Sequence changes in a nanobody designed against a DUF86 protein

The target was a DUF86 domain-containing protein from Thermoproteaceae, possibly a single domain of it: MGKIESLISLVKRNVETLDGLVKRHGARGIVEDYVLLNAALHLMQVAIQALIDAASRLAAEAGAEPPAKYSDIPRALAQLGVLEADEAALLRRTIGFRNVVVHGYGALDLGLVTEILDRGLYWDLLKLASRIYAGAVKRGIDP

The starting binder was a 113-residue nanobody: QVQLVESGGGLVQPGRSLRLSCAASGYKLSLLATAWYRQAPGKQRELVASILANGRTNYADSVKGRFTISRDNGKNTVYLQMNSLKPEDTAVYYCNVEYSEYWGQGTQVTVSS

Predicted complex (target, then binder):
């Protein structure tokens, strides 16, 4: 029922769906097929947005100073003890990648996308999601 | 409001098997890392096995190959299958999520002739 739980569940669903595509088609198969590439990018975009929304809600509800921008969220969660420094850095890079996909015409690096898919780096989204969910549960937020 | 319940412990002979359960209410175990710990009399609590949200598992060397951790998302339950039990496995077994303050009550496992 909770909003954070719903968002984290969405991260998991999209990451697992993406992994299914990677297992069936391989990273190159996805990147070389315009329909599959767009499906993979959308799954990542939805997962990343859900992750950011959950992180933002946790930061706000945990009584941290409200983040002015998405880029402030990783620091806020690190200050709350929800994320370790390396996890906060990872979240910061994830937000940057999402911004390129959403806002950057022609800036999308297909080599980077291939690496993310081939190495399974999208699983890091679920790692961060789990840490955010644990932070909410620990604080009695979003029951 | 959040509850972890361990069960499945008991007294068994060496070489036998037991299956421990860790059932949760109030949150989804499929979205968290869950671990089994054990504490023998006079010993410090030690990590036995863990399962991550993505399904990856880790085991203490003393139990590797004999114990298996798994998760049933439909039942919101994490299991520890303990095969080829030895007297040194005797302990109270606890489950926990993300090293949180939400500890279960523990379940006693005694392996004795």
């Amino acid at each position: 029922m909770g909003k954070i739980e719903s968002l984290i569940s969405l991260v998991k669903r999209n990451v697992e769906t993406l992994d299914g595509l990677v297992k069936r088609h391989g990273a190159r198969g996805i990147v070389e097929d315009y329909v599959l590439l767009n499906a993979a990018l959308h799954l990542m975009q939805v997962a990343i947005q859900a992750l950011i929304d959950a992180a933002s809600r946790l930061a706000a509800e945990a009584g941290a100073e409200p983040p002015a921008k998405y880029s402030d969220i990783p620091r806020a969660l690190a200050q709350l003890g929800v994320l370790e420094a390396d996890e906060a850095a990872l979240l910061r890079r994830t937000i940057g990648f999402r911004n390129v996909v959403v806002h950057g015409y022609g800036a999308l690096d297909l080599g980077l996308v291939t690496e993310i898919l081939d190495r399974g780096l999208y699983w890091d989204l679920l790692k961060l999601a789990s840490r955010i969910y644990a932070g909410a549960v620990k604080r009695g937020i979003d029951p | 409001q959040v509850q972890l319940v361990e069960s499945g412990g008991g007294l068994v002979q060496p070489g036998r098997s037991l299956r421990l359960s860790c059932a949760a209410s109030g949150y989804k175990l499929s979205l968290l890392a869950t671990a089994w710990y054990r504490q023998a009399p006079g010993k410090q609590r030690e990590l036995v096995a863990s399962i991550l949200a993505n399904g990856r598992t880790n085991y203490a060397d003393s139990v590797k190959g004999r114990f298996t951790i798994s998760r049933d998302n439909g039942k919101n339950t994490v299991y520890l299958q303990m095969n080829s039990l030895k007297p040194e496995d005797t302990a109270v077994y606890y489950c926990n999520v993300e090293y949180s303050e939400y500890w279960g009550q523990g379940t006693q496992v005694t392996v004795s002739s």

The site was largely helical, with hydrophobic target residues such as I8, W123, Y133 and V137 among charged ones such as E5, K12, E16, K127 and K138. The binder met it mainly through CDR1, helped by CDR2 and CDR3. Numbering runs sequentially along each chain, without an antibody scheme. All structures and binding effects were computed, not measured. Each trial altered the working design, the best one so far.

Trial 1 introduced Y27L, S30D and L32R in CDR1, and the binder was predicted to bind far less readily. Y27 had rested against target Y133 and V137, L32 against target Y133 and A134, and the S30 backbone had hydrogen-bonded to target K12. The variant could not be placed reliably. Arginine may have suited that hydrophobic patch poorly.

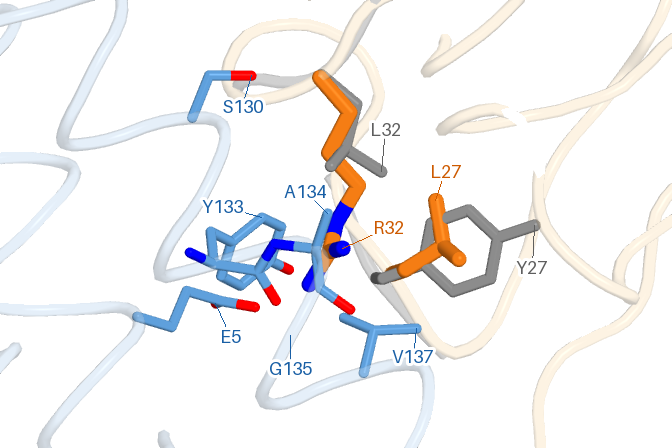
L32R and Y27L, laid onto the earlier pose near target Y133, A134 and V137, with old side chains gray, new ones orange and target residues blue. Here and below, any dashes link polar atoms that lie close in one sampled model; the description keeps to bonds found in a majority of the models.

In trial 2, Y27N and L31Y greatly weakened predicted binding. L31 had nestled among target I8, K12 and Y133, its backbone hydrogen-bonded to target S130. No dependable pose emerged. Tyrosine may have crowded this spot, while asparagine offered little to replace the ring at 27.

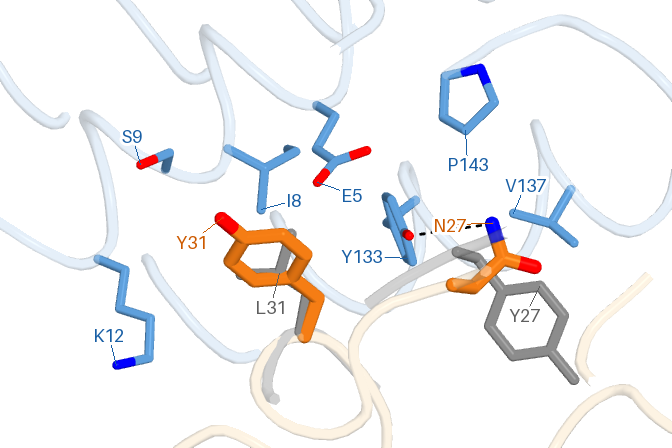
L31Y and Y27N near target I8, K12, Y133 and V137.

Trial 3 paired A33E in CDR1 with G55R in CDR2, and left the binder less potent in the prediction. A33 had only grazed target S130, G55 had made no lasting contact, and neither new side chain engaged the target consistently. The contacts did not explain the loss.

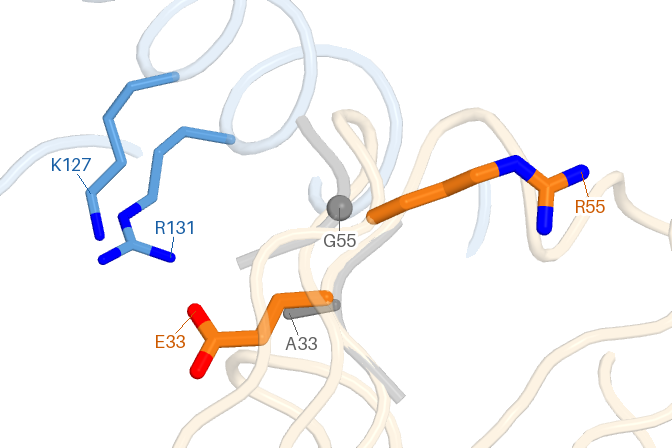
A33E and G55R with target K127 and R131.

With Y27F, L31V and N54H in trial 4, the target was predicted to find a much looser partner, whose position was uncertain. Phenylalanine kept the ring at 27, but valine shortened the reach toward target I8, and histidine replaced a CDR2 residue that had leaned on target W123. Any of them could have contributed.

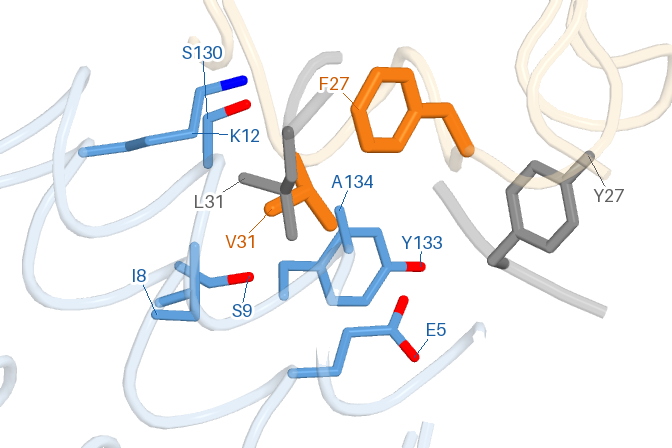
L31V and Y27F near target I8, K12 and Y133.

Trial 5, with K28V, L31A and N54L, likely made a far looser binder, according to the prediction. K28 in CDR1 had lain against target E5, its backbone hydrogen-bonded to target Y133. No clear pose remained. Valine removed a positive charge near an acid, and alanine probably left the leucine's space underfilled.

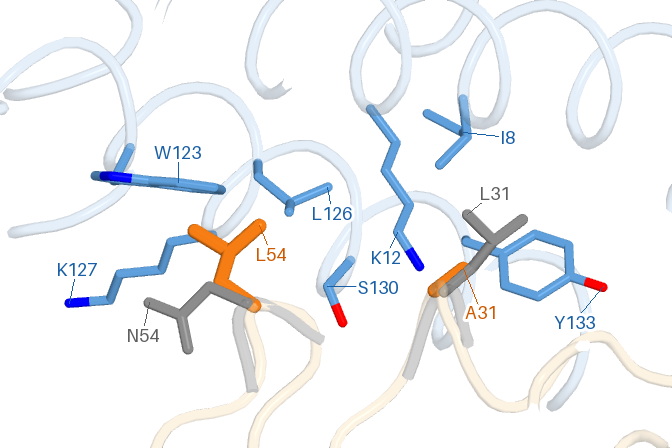
L31A and N54L, laid onto the earlier pose near target I8, W123 and Y133.

Carrying Y27H, L31V and Y102W in trial 6, the binder was expected to bind much less readily. Y102 in CDR3 had touched target V137 and K138 and hydrogen-bonded to the V137 backbone. Tryptophan lacks tyrosine's hydroxyl, but with CDR1 also altered and the pose unresolved, no single cause stood out.

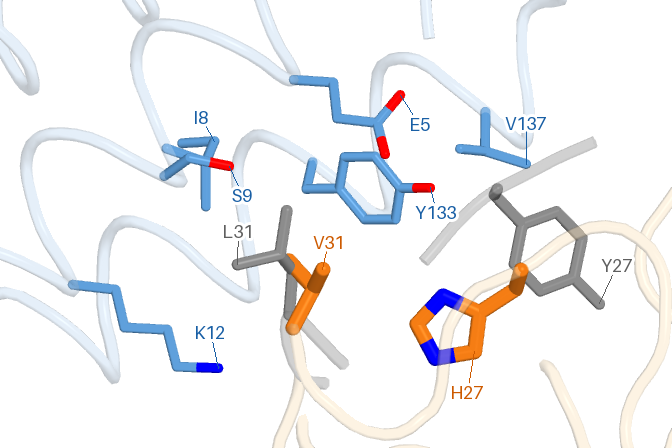
L31V and Y27H near target I8, Y133 and V137.

In trial 7, K28I, A53S and E101D weakened predicted binding. A53 in CDR2 had sat against target L126, and E101 in CDR3 had just reached target K138. The new arrangement was uncertain. Losing the lysine near target E5, adding polarity beside a leucine and shortening the acid were all plausible costs.

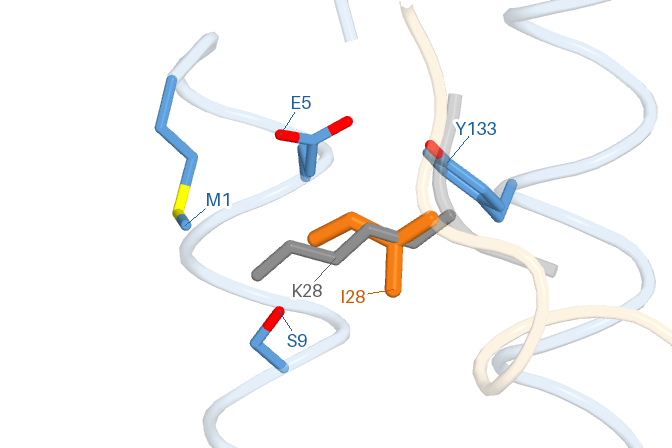
K28I near target E5 and Y133.

Trial 8 combined Y27F, L31W and L32R, rendering the binder far less potent in the prediction, with no trustworthy pose. Both leucines had pressed on target Y133. A bulky ring system and a charged side chain may have been hard to fit around it.

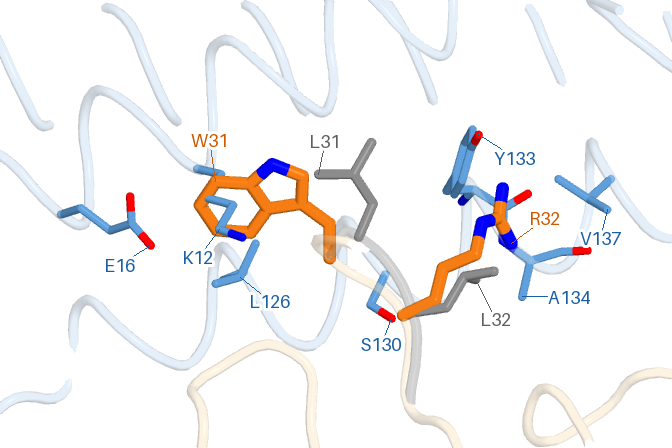
L31W and L32R, laid onto the earlier pose near target K12, Y133 and A134.

Given S30R and E98Q in trial 9, the binder was predicted to be a much looser partner. S30 had bonded through its backbone to target K12, while E98 in CDR3 had only brushed target A134. The variant found no settled position, perhaps because arginine brought a positive charge close to that lysine.

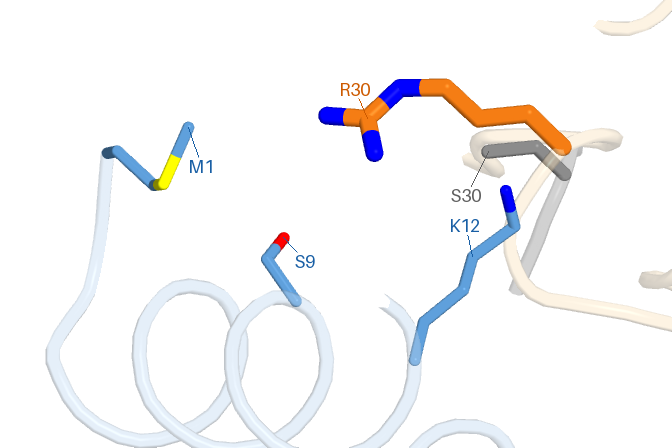
S30R near target S9 and K12.

Trial 10 joined A33E to Y99N in CDR3 and made a far tighter predicted binder. Position 33 lost its faint touch on target S130, and position 99 had no consistent contact before or after. Framework V2 newly met target K138, but the contacts hardly explained so large a gain. A33E had also appeared in trial 3, so Y99N or the combination may have mattered. Both replacements entered the working design.

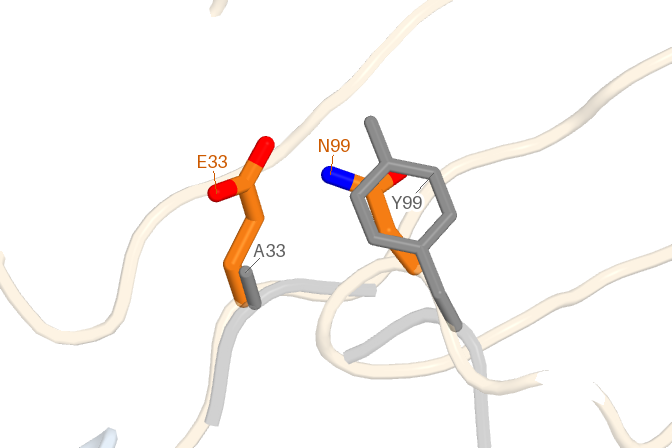
Y99N and A33E, with no target residue close enough to be drawn.

With G26F and L31V in trial 11, the binder was predicted to bind far less readily. G26 in CDR1 had lain at the fringe, by target P143. No reliable pose was found. Valine may again have fallen short of target I8 and Y133, though replacing a flexible glycine could also have strained the loop.

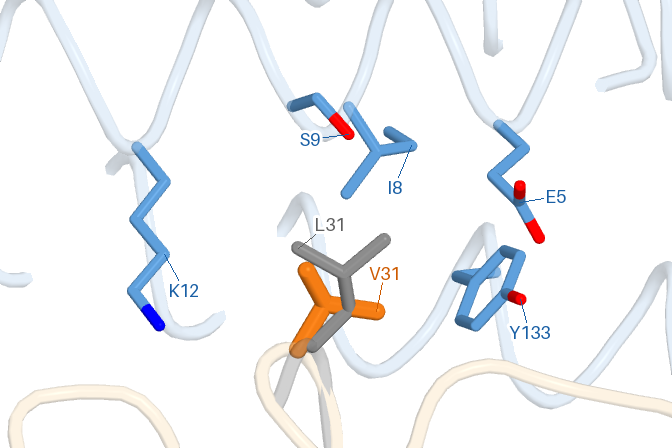
L31V, laid onto the earlier pose near target I8, K12 and Y133.

In trial 12, A53G, G55R and R56K, all in CDR2, strengthened predicted binding. The pose shifted. A53 had touched target L126 and by now bonded through its backbone to target K12, whereas glycine only skimmed them. R55 just reached target E16, and K56 lay against target W123, where arginine had made no lasting contact.

Elsewhere, E33 gained a salt bridge to target K127, K28 met target Y133 more closely and L31 reached target E5. L31 lost target K12 and S130, and V2 left target K138. The gain may have come from this reseating as a whole. All three replacements joined the working design.

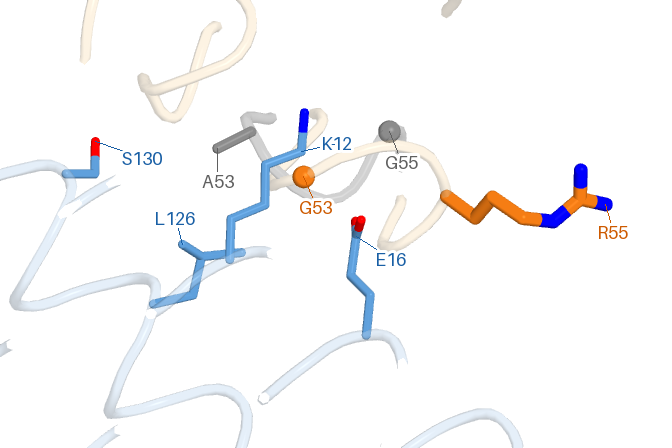
A53G and G55R near target K12, E16 and L126.

Trial 13, with K28G, L32D and R55K, left the binder much less potent in the prediction, and its placement unclear. Glycine removed the side chain that now formed a salt bridge with target E5, and aspartate put a charge where leucine had covered target Y133 and A134. Either seemed costlier than altering R55, which had scarcely reached target E16.

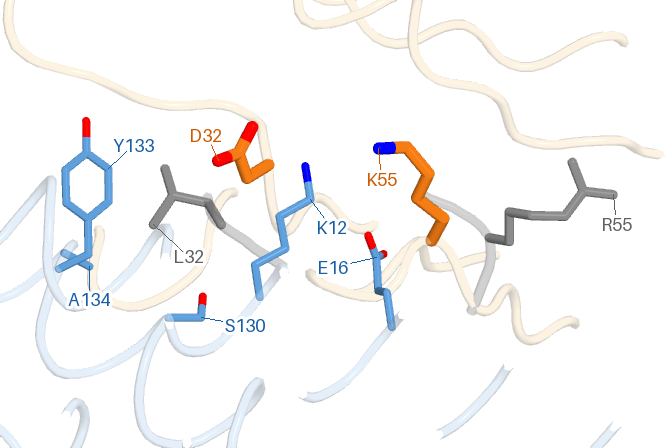
L32D and R55K, laid onto the earlier pose near target E16, Y133 and A134.

With G26L, K28F and K56R in trial 14, the target was expected to find a far looser partner. In a shifted pose, L26 settled against target V137, and F28 spread across target E5, I8, S9, K12 and Y133. However, the salt bridge from 28 disappeared, position 56 left target W123, Y27 moved from target V137 toward M1 and E5, and S30 lost its bond to target K12. The added hydrophobic contact apparently did not make up for those losses.

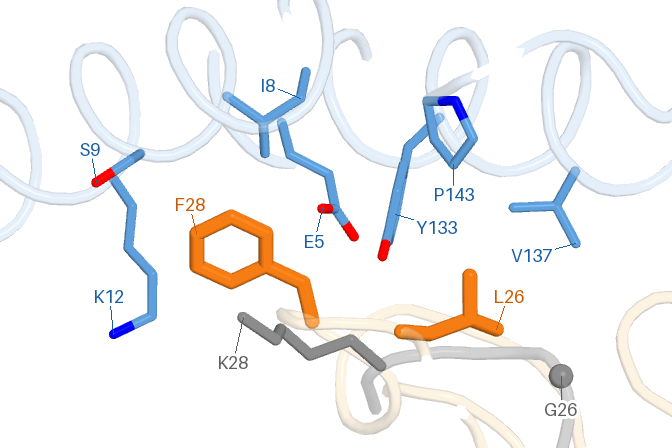
K28F and G26L near target E5, I8, Y133 and V137.

Trial 15 brought S30E and T34V in CDR1 and N54G in CDR2, making a tighter predicted binder. E30 formed a salt bridge with target K12 in place of serine's backbone bond. N54 had come to hydrogen-bond with target K12 and E16, and glycine kept only the backbone bond to E16. Position 34 stayed out of steady contact.

V2 met target V137 and K138, and L31 returned from target E5 to K12, while K28 lost its salt bridge. Pairing an acid with target K12 was a plausible benefit, consistent with trial 9, although S30D had been part of a loss in trial 1. All three replacements were carried into the working design.

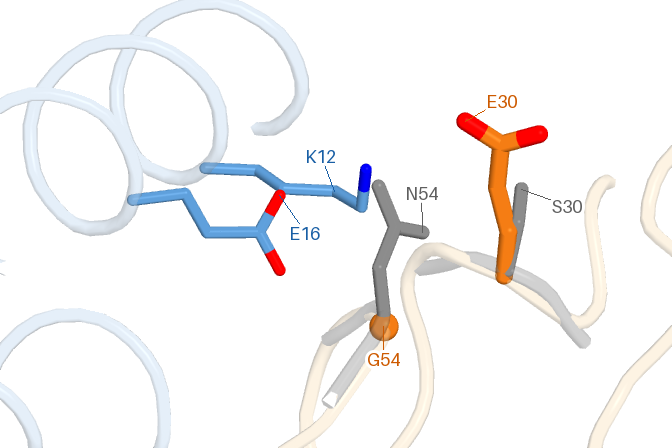
N54G and S30E near target K12 and E16.

Bearing L31V, L32W and L52D in trial 16, the binder was predicted to bind far less readily and had no dependable pose. L52 in CDR2 had rested on target W123, L126 and K127, a largely hydrophobic surface that probably suited aspartate poorly. Resizing both CDR1 leucines may also have spoiled the fit around target Y133.

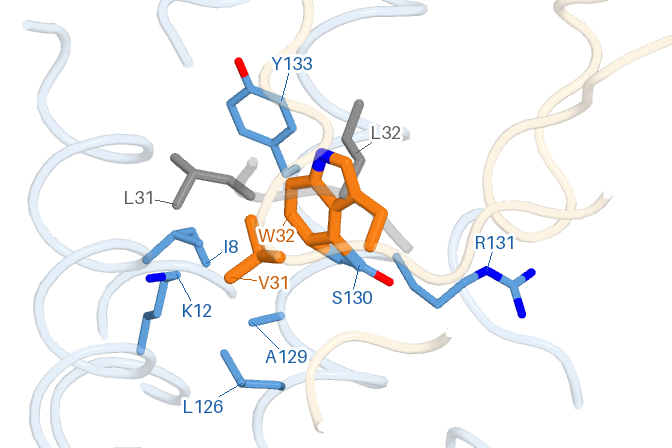
L31V and L32W near target I8, K12 and Y133.

The best design came from trial 15 and was predicted to bind far better than the start, through a confidently modelled interface. It carried S30E, A33E, T34V, A53G, N54G, G55R, R56K and Y99N: QVQLVESGGGLVQPGRSLRLSCAASGYKLELLEVAWYRQAPGKQRELVASILGGRKTNYADSVKGRFTISRDNGKNTVYLQMNSLKPEDTAVYYCNVENSEYWGQGTQVTVSS

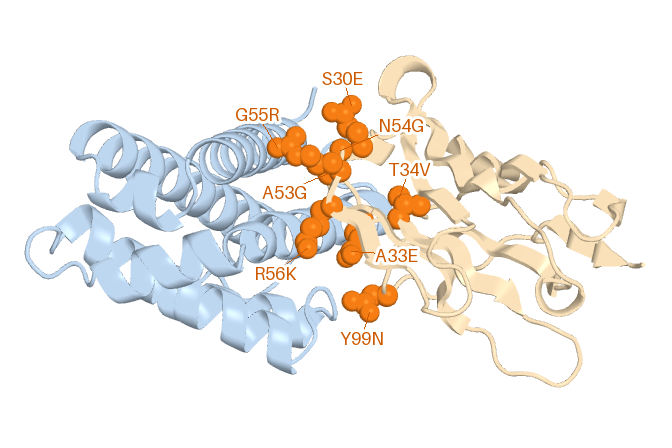
The whole final complex, with the target pale blue, the binder pale orange and side chains that differ from the start as orange spheres.

The predictions favored a hydrophobic center, with binder L31 against target I8 and Y133, L32 against target Y133 and A134, Y27 and V2 on target V137, and L52 on target W123 and L126. Binder K28 lay beside target E5, and K56 on target W123. Around this center they favored complementary charges: binder E30 with target K12, E33 and E98 with target K127 and R131, E101 with target K138, and R55 with target D19, despite nearby target K23. Glycines at binder positions 53 and 54 were accommodated.

The predictions disfavored variants that resized binder L31, replaced Y27 or K28, put charge or bulk at 32, or placed arginine at 30 or aspartate at 52. Because replacements always came in groups, these preferences remain inferences, with leucine at 31 the most often supported.